The target is a 4Fe-4S dicluster domain-containing protein from Methanocrinis, and the sequence used here may be only one domain of it. In proteins of this family, cysteines typically hold iron-sulfur clusters. The binder is a nanobody, a single antibody domain that meets its target mainly through three loops, CDR1, CDR2 and CDR3. The structures and the binding outcomes described here are all computed; none is measured in the laboratory.

Target: MIRVDPRLCIGCLSCSNVCPSQNILRTETAEERRIRWKRCREECDLCVELCPTEALTLVPIDESAPEPEVSFPLAGCRICGRRYAPEPMLRRVEAALPKSQTSEWVWDCPACRRRAEAERTTAETVAARRRRRV

Starting nanobody: QVQLQESGGGLVQAGGSLRLSCAASGTILFFALWGWYRQAPGKERELVASIILNRFPLYADSVKGRFTISRDNAKNTVYLQMNSLKPEDTAVYYCAVKDLLGPDPGPNPDYWGQGTQVTVSS

Folding the sequences together gives this model.
Amino acid sequence: MIRVDPRLCIGCLSCSNVCPSQNILRTETAEERRIRWKRCREECDLCVELCPTEALTLVPIDESAPEPEVSFPLAGCRICGRRYAPEPMLRRVEAALPKSQTSEWVWDCPACRRRAEAERTTAETVAARRRRRV
Amino acid sequence: QVQLQESGGGLVQAGGSLRLSCAASGTILFFALWGWYRQAPGKERELVASIILNRFPLYADSVKGRFTISRDNAKNTVYLQMNSLKPEDTAVYYCAVKDLLGPDPGPNPDYWGQGTQVTVSS
Repeated sequence: MIRVDPRLCIGCLSCSNVCPSQNILRTETAEERRIRWKRCREECDLCVELCPTEALTLVPIDESAPEPEVSFPLAGCRICGRRYAPEPMLRRVEAALPKSQTSEWVWDCPACRRRAEAERTTAETVAARRRRRV
Repeated sequence: QVQLQESGGGLVQAGGSLRLSCAASGTILFFALWGWYRQAPGKERELVASIILNRFPLYADSVKGRFTISRDNAKNTVYLQMNSLKPEDTAVYYCAVKDLLGPDPGPNPDYWGQGTQVTVSS
């Protein structure tokens, strides 16, 4: 079974997405993300290998211990206020970005980032059409 | 808003090598799980390799030691180096990505490429 260090876990769900047995459960509301690791009886360490913060450890199965669970409040988008990701996750991404990239986009949710990109592309297209007209 | 284009597939003799590339365009994904999947005729699509934060690769047991996944952030491109190829590696190979900051944190990738054929002859 999995032991989780809640000080290292950032709530990224990498482990849930890679688990072939679907033993890592998530529940998400508008305000928080919860992750629960069911007792796994498989000889498998994919979730441990993929964890970017090394928060997970394989330990012997203990039927009397509660299944590990962590929860994270979701951080709000700087533009629209919609909560989209745990703050520790966003800080990990920000710290990993090359100095040549702006870190400001980390705090904009994916929907707002996509909309800003689409608006820029549309404006460029309209400007190009105007230049071609006589 | 993310488009994936695979390249580098083809016909190769057993024991040979190929390097697959997956160029991503559109929105830059800051926290994503990149993967290569393959589907042989009559079989289900299976995960071959994945990578997160350019440094945490994961491989299917059938390809460990032969395949290497890597990512180049500057080119927004993911690679699969395939060495010591076997006829059982014959499949359509797909690049896929999951936006881990996206609104749907489920296990299914958010974006798929169209696939590239790899054929390994004996």

Numbering runs sequentially along each chain as shown, not by an antibody scheme. The modelled site on the target is mostly greasy, with arginines around it. Val18, Leu46, Leu50, Met89, Leu90, Val93 and Trp105 lie on helices, Cys12, Pro52 and Leu97 in loops, and Arg26 on a strand. In the starting nanobody, CDR1 places Phe30 against Leu97, Trp105 and Arg113, Phe31 against Ile10, Cys12, Met89 and Val93, and Leu33 against Leu50. From CDR2, Ile52 and Leu58 also reach Leu50, Phe56 meets Pro52, and Arg55 sits near the like-charged Arg92. CDR3 adds Leu101 on Met89 and Leu90, and Pro105 on Arg26. This nanobody is the first parent sequence.

Trial 1 makes two substitutions: glycine in place of Leu53 in CDR2, and asparagine in place of Pro107 in CDR3. Leu53 lightly touches the target's Pro52 and Arg92, while Pro107 grazes Asn17, Gln22 and Arg26. Predicted affinity is lower, and the parent sequence stays. The model finds no dependable placement for the pair. Both changes probably loosen their loops, but the trial cannot say which one matters.

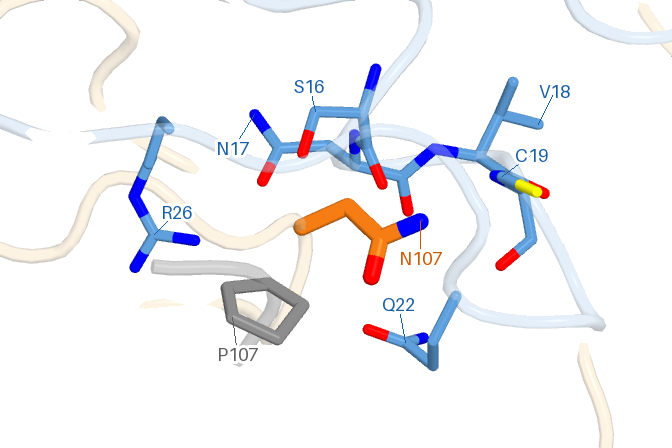
Asparagine in place of Pro107 (old side chain gray, new one orange), laid onto the earlier pose near the target's Asn17, Gln22 and Arg26 (blue). Throughout, dashed lines are the polar contacts of just the one model drawn; only those that persist from model to model count as bonds in the text.

Trial 2 is a single substitution in CDR2, tyrosine in place of Ser50, a small residue with no steady contact on the target. The variant is expected to be a weaker binder, so the parent sequence is kept. Tyrosine gains no reliable contact; its bulk may not fit while the rest of the interface stays as it is.

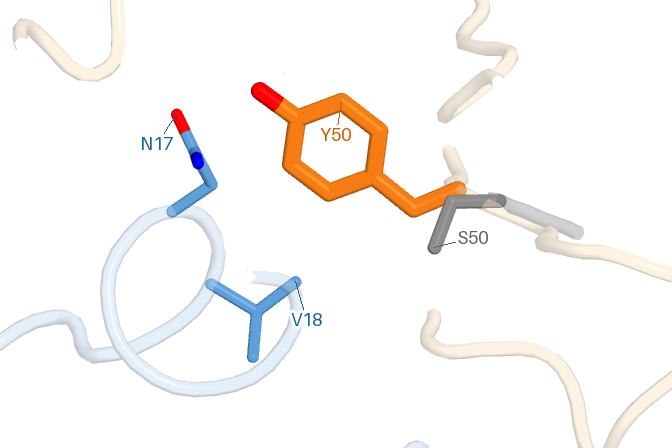
Tyrosine in place of Ser50, near the target's Asn17 and Val18.

Trial 3 turns to CDR3, with histidine in place of Asp104, which has no steady partner on the target. The substitution is predicted to be harmful, and the parent sequence is unchanged. Histidine is not placed with any certainty, and the contacts do not explain the loss.

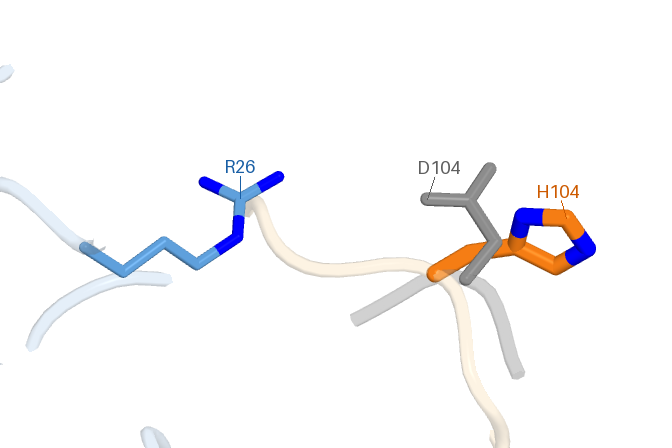
Histidine in place of Asp104, laid onto the earlier pose near the target's Arg26.

Trial 4 pairs valine in place of Phe31 in CDR1 with tryptophan in place of Pro105 in CDR3. Phe31 lies among Ile10, Cys12, Met89 and Val93, and Pro105 rests on Arg26. Together they are predicted to bind worse, and the parent sequence remains. Neither new residue is held in a reliable position. Valine probably fills too little of the space left by phenylalanine, though the tryptophan could equally be at fault.

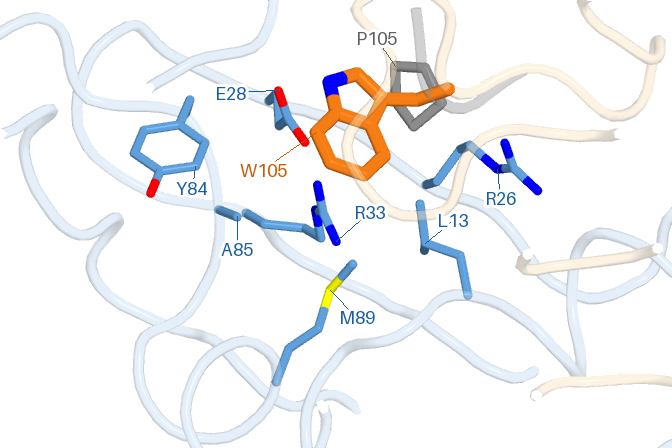
Tryptophan in place of Pro105, near the target's Leu13, Arg26 and Arg33.

Trial 5 puts leucine in place of Pro107, the CDR3 residue that grazes Asn17, Gln22 and Arg26. This is expected to hurt, and the parent sequence stands. The complex is again poorly defined. Leucine is greasy where asparagine was polar, so what the two replacements share is the loss of proline's stiffness, a likely reason for both results.

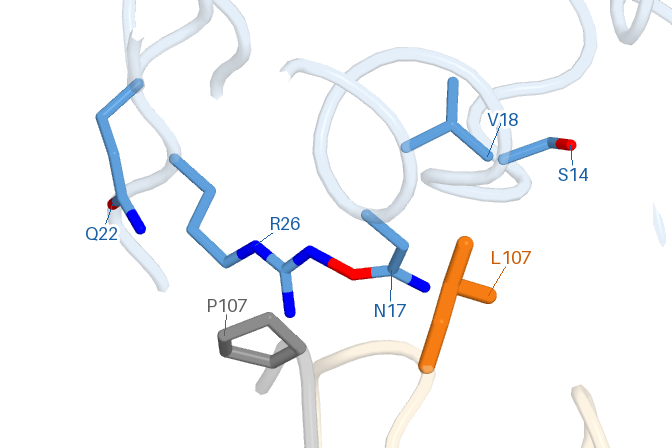
Leucine in place of Pro107, near the target's Asn17, Gln22 and Arg26.

Trial 6 combines methionine in place of Phe30 in CDR1 with tyrosine in place of Ser50 in CDR2. Phe30 covers Leu97, Trp105 and Arg113; Ser50 still has no steady contact. Predicted affinity is much higher, and this pair enters the parent sequence. Met30 now lies on Trp105, Val106 and Arg113, and Tyr50 reaches Val18 and Leu50. In CDR3, Leu100 meets Ser14, Pro103 meets Pro110, and the backbone of Leu101 hydrogen-bonds to Arg113. Slimmer, flexible methionine may let the loops settle closer. Tyrosine alone fell short in trial 2, and methionine is not tested alone, so the gain belongs to the pair.

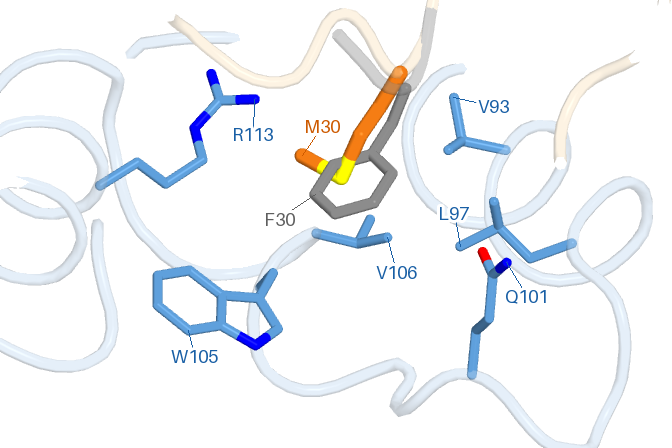
Methionine in place of Phe30, near the target's Trp105, Val106 and Arg113.

Trial 7 returns to CDR1 with isoleucine in place of Phe31, which sits among Ile10, Cys12, Met89 and Val93. The variant is predicted to bind much worse, leaving the parent sequence as it was. No trustworthy arrangement emerges. Isoleucine is greasy too, so the likely loss is the broad, flat ring.

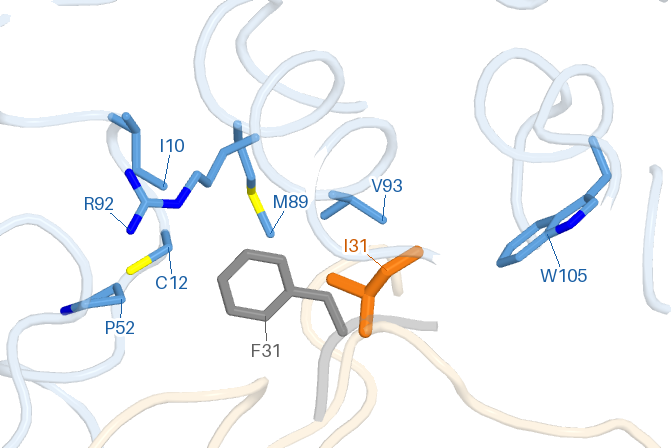
Isoleucine in place of Phe31, near the target's Cys12, Met89 and Val93.

Trial 8 changes two CDR2 residues, with proline in place of Phe56 and asparagine in place of Leu58. Phe56 covers Pro52, and Leu58 lies against Leu46, Glu49 and Leu50. The pair is predicted to be severely harmful and is not carried forward. Neither replacement finds a dependable position. Polar asparagine probably suits the leucine-lined surface poorly, but the share of each substitution is unknown.

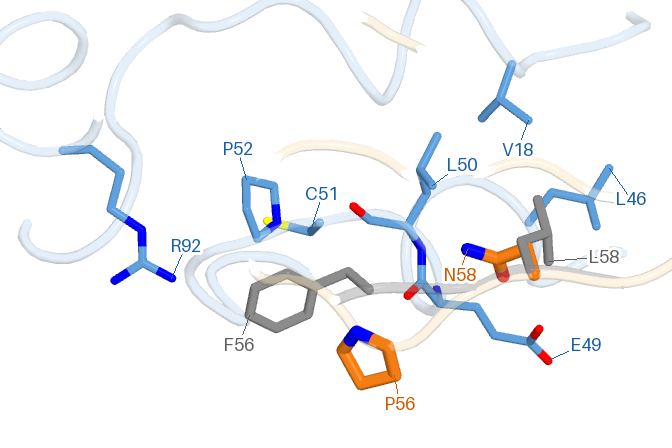
Asparagine in place of Leu58 and proline in place of Phe56, laid onto the earlier pose near the target's Leu46, Leu50 and Pro52.

Trial 9 tests valine in place of the same Leu58, with its contacts to Leu46, Glu49 and Leu50. It is expected to help, and valine joins the parent sequence. Val58 keeps Glu49 and Leu50. Nearby, the side chain of Arg55 now hydrogen-bonds to the backbone of Cys51 and lies against Cys51 and Pro52. Valine stays greasy but is smaller, which may give the arginine room to settle.

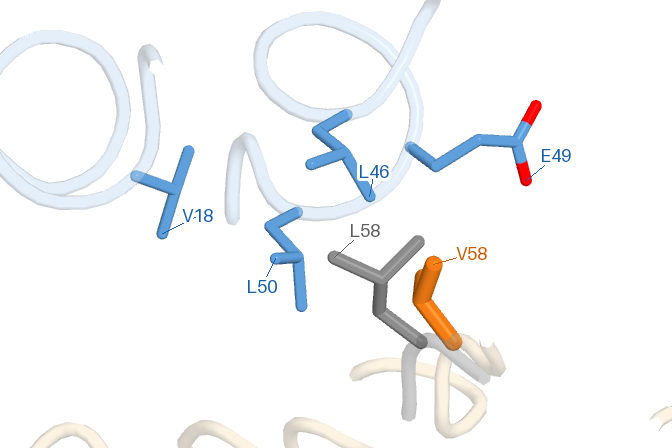
Valine in place of Leu58, near the target's Leu46, Glu49 and Leu50.

Trial 10 places arginine at Leu53 in CDR2, where the leucine leans on the target's Ala96. Predicted affinity is much lower, and the parent sequence holds. The model cannot position the new residue reliably. A positive charge here is probably unwelcome with the target's Arg92 close by.

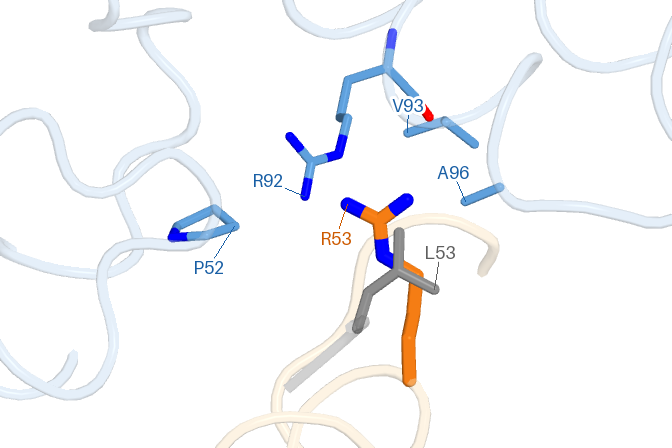
Arginine in place of Leu53, laid onto the earlier pose near the target's Arg92 and Ala96.

Trial 11 puts lysine in place of Leu101 in CDR3. The leucine covers Met89, Leu90 and Val93, while its backbone hydrogen-bonds to Arg113. The result is expected to be a much weaker binder, so the parent sequence is retained. No reliable contacts remain, probably because a charged side chain is costly to bury against greasy residues.

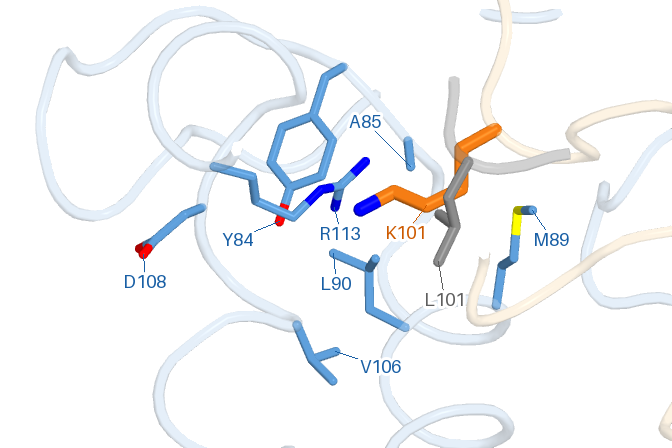
Lysine in place of Leu101, laid onto the earlier pose near the target's Met89, Leu90 and Arg113.

Trial 12 sets methionine in place of Arg55 in CDR2. This arginine's side chain hydrogen-bonds to the backbone of Glu49 and Cys51, forms a salt bridge with Glu54, and lies against Cys51 and Pro52. The substitution is predicted to hurt badly, and the parent sequence keeps its arginine. Met55 touches only Arg92. Methionine has no charge and cannot replace those polar links, which likely accounts for the drop.

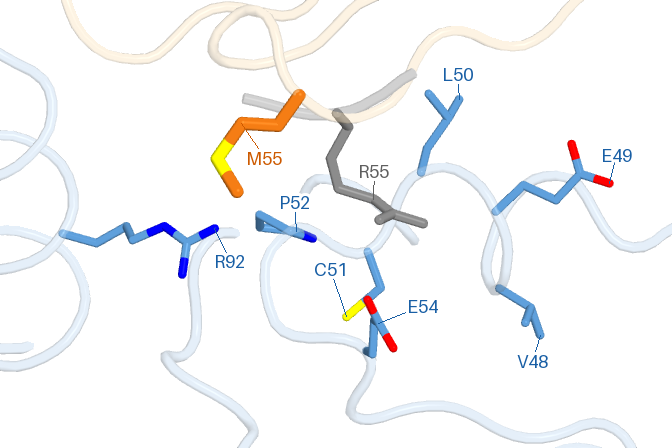
Methionine in place of Arg55, near the target's Glu49, Cys51, Glu54 and Arg92.

Trial 13 tries aspartate in place of Leu53, which still leans on Ala96. The variant is predicted to bind better and becomes the parent sequence. Asp53 forms a salt bridge with Arg92, an attraction that plausibly drives the gain. Around it, Thr27 reaches Glu117 and Leu33 shifts from Val18 to Ser14 and Asn17, while Tyr50 gives up Leu50 and Arg55 loses its bond to Glu49.

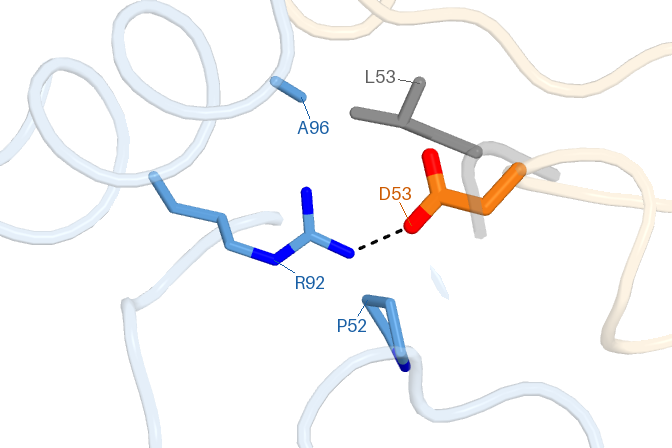
Aspartate in place of Leu53, near the target's Arg92 and Ala96.

Trial 14 joins phenylalanine in place of Tyr50 in CDR2 to isoleucine in place of Gly102 in CDR3. Tyr50 lies on Val18, and Gly102 lightly touches Pro110 and Arg113. Together they are predicted to be strongly harmful, and the parent sequence stays. The complex loses any dependable arrangement. Bulky isoleucine may crowd a spot suited to glycine, but the loss of tyrosine's hydroxyl cannot be excluded.

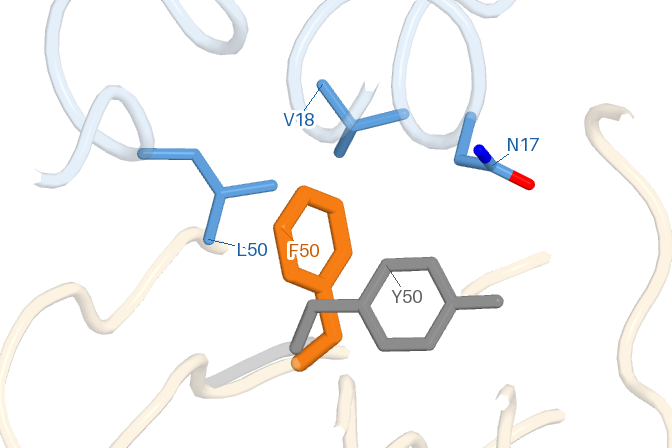
Phenylalanine in place of Tyr50, laid onto the earlier pose near the target's Val18 and Leu50.

Trial 15 makes two CDR2 substitutions, proline in place of Asp53 and phenylalanine in place of Tyr59. Asp53 holds its salt bridge with Arg92, and Tyr59 only grazes Leu46. Predicted affinity is higher, and both substitutions enter the parent sequence. The salt bridge is gone: Pro53 lightly touches Pro52, and Phe59 has no steady contact. Elsewhere, Ile28 gains Trp105, Phe31 gains Pro52, and Leu33 returns to Val18. A stiffer loop may favor this greasy contact, though the two substitutions cannot be separated.

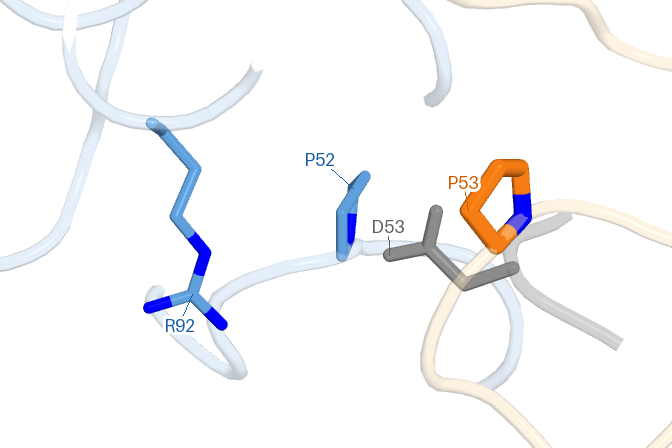
Proline in place of Asp53, near the target's Pro52 and Arg92.

Trial 16 replaces that Pro53 with threonine; the proline makes only light contact with Pro52. The substitution is expected to be very damaging, and the parent sequence is unchanged. Threonine has no reliable placement. So slight a contact does not explain so large a drop; the loss of proline's stiffness is one possibility.

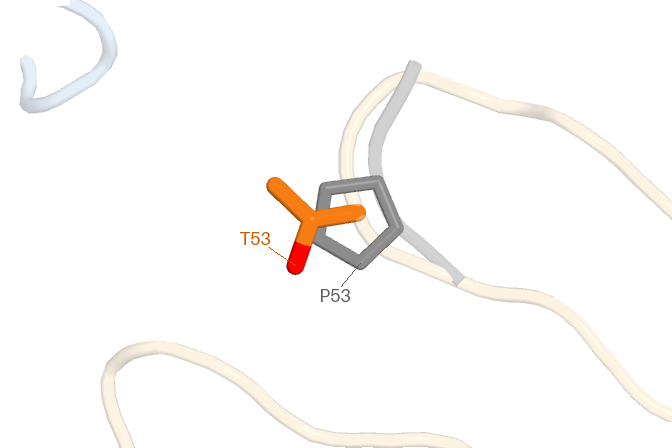
Threonine in place of Pro53, laid onto the earlier pose, with no target residue close enough to be drawn.

The best design overall is therefore the one from trial 15, with a much higher predicted affinity than the starting nanobody. It carries Met30, Tyr50, Pro53, Val58 and Phe59.

Final nanobody: QVQLQESGGGLVQAGGSLRLSCAASGTILMFALWGWYRQAPGKERELVAYIIPNRFPVFADSVKGRFTISRDNAKNTVYLQMNSLKPEDTAVYYCAVKDLLGPDPGPNPDYWGQGTQVTVSS

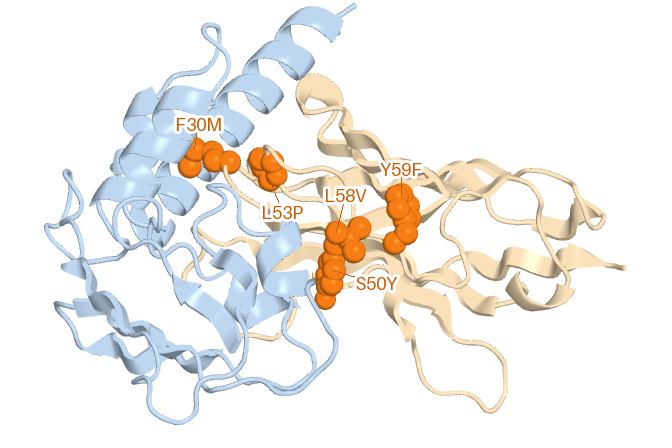
The whole final complex, with the target in pale blue, the nanobody in pale orange, and the side chains that differ from the start as orange spheres.

What the predictions favor for this target is a greasy core framed by a few polar links. Position 31 carries much of the interface and wants phenylalanine, set among Cys12, Pro52, Met89 and Val93; isoleucine fails there, and valine fails in a pair. Position 101 wants leucine on Met89 and Val93, not lysine. Position 58 wants a compact greasy residue facing Leu46 and Leu50: valine beats leucine, while asparagine loses in a pair. Position 55 wants arginine, whose side chain reaches the backbone of Val48, Glu49 and Cys51; methionine cannot stand in.

Methionine at 30, beside Trp105 and Val106, and tyrosine at 50, on Val18 and Leu50, are favored together, since tyrosine alone did not help the starting design. Position 53 is selective: aspartate improves on leucine, and proline does better still alongside Phe59, whereas arginine and threonine are strongly disfavored. In CDR3, Pro107 is best left alone, and so is Asp104, although its role is unclear. The predictions advise against added positive charge near Arg92, polar or charged side chains facing the greasy helices, and trading away prolines that may keep the loops in shape.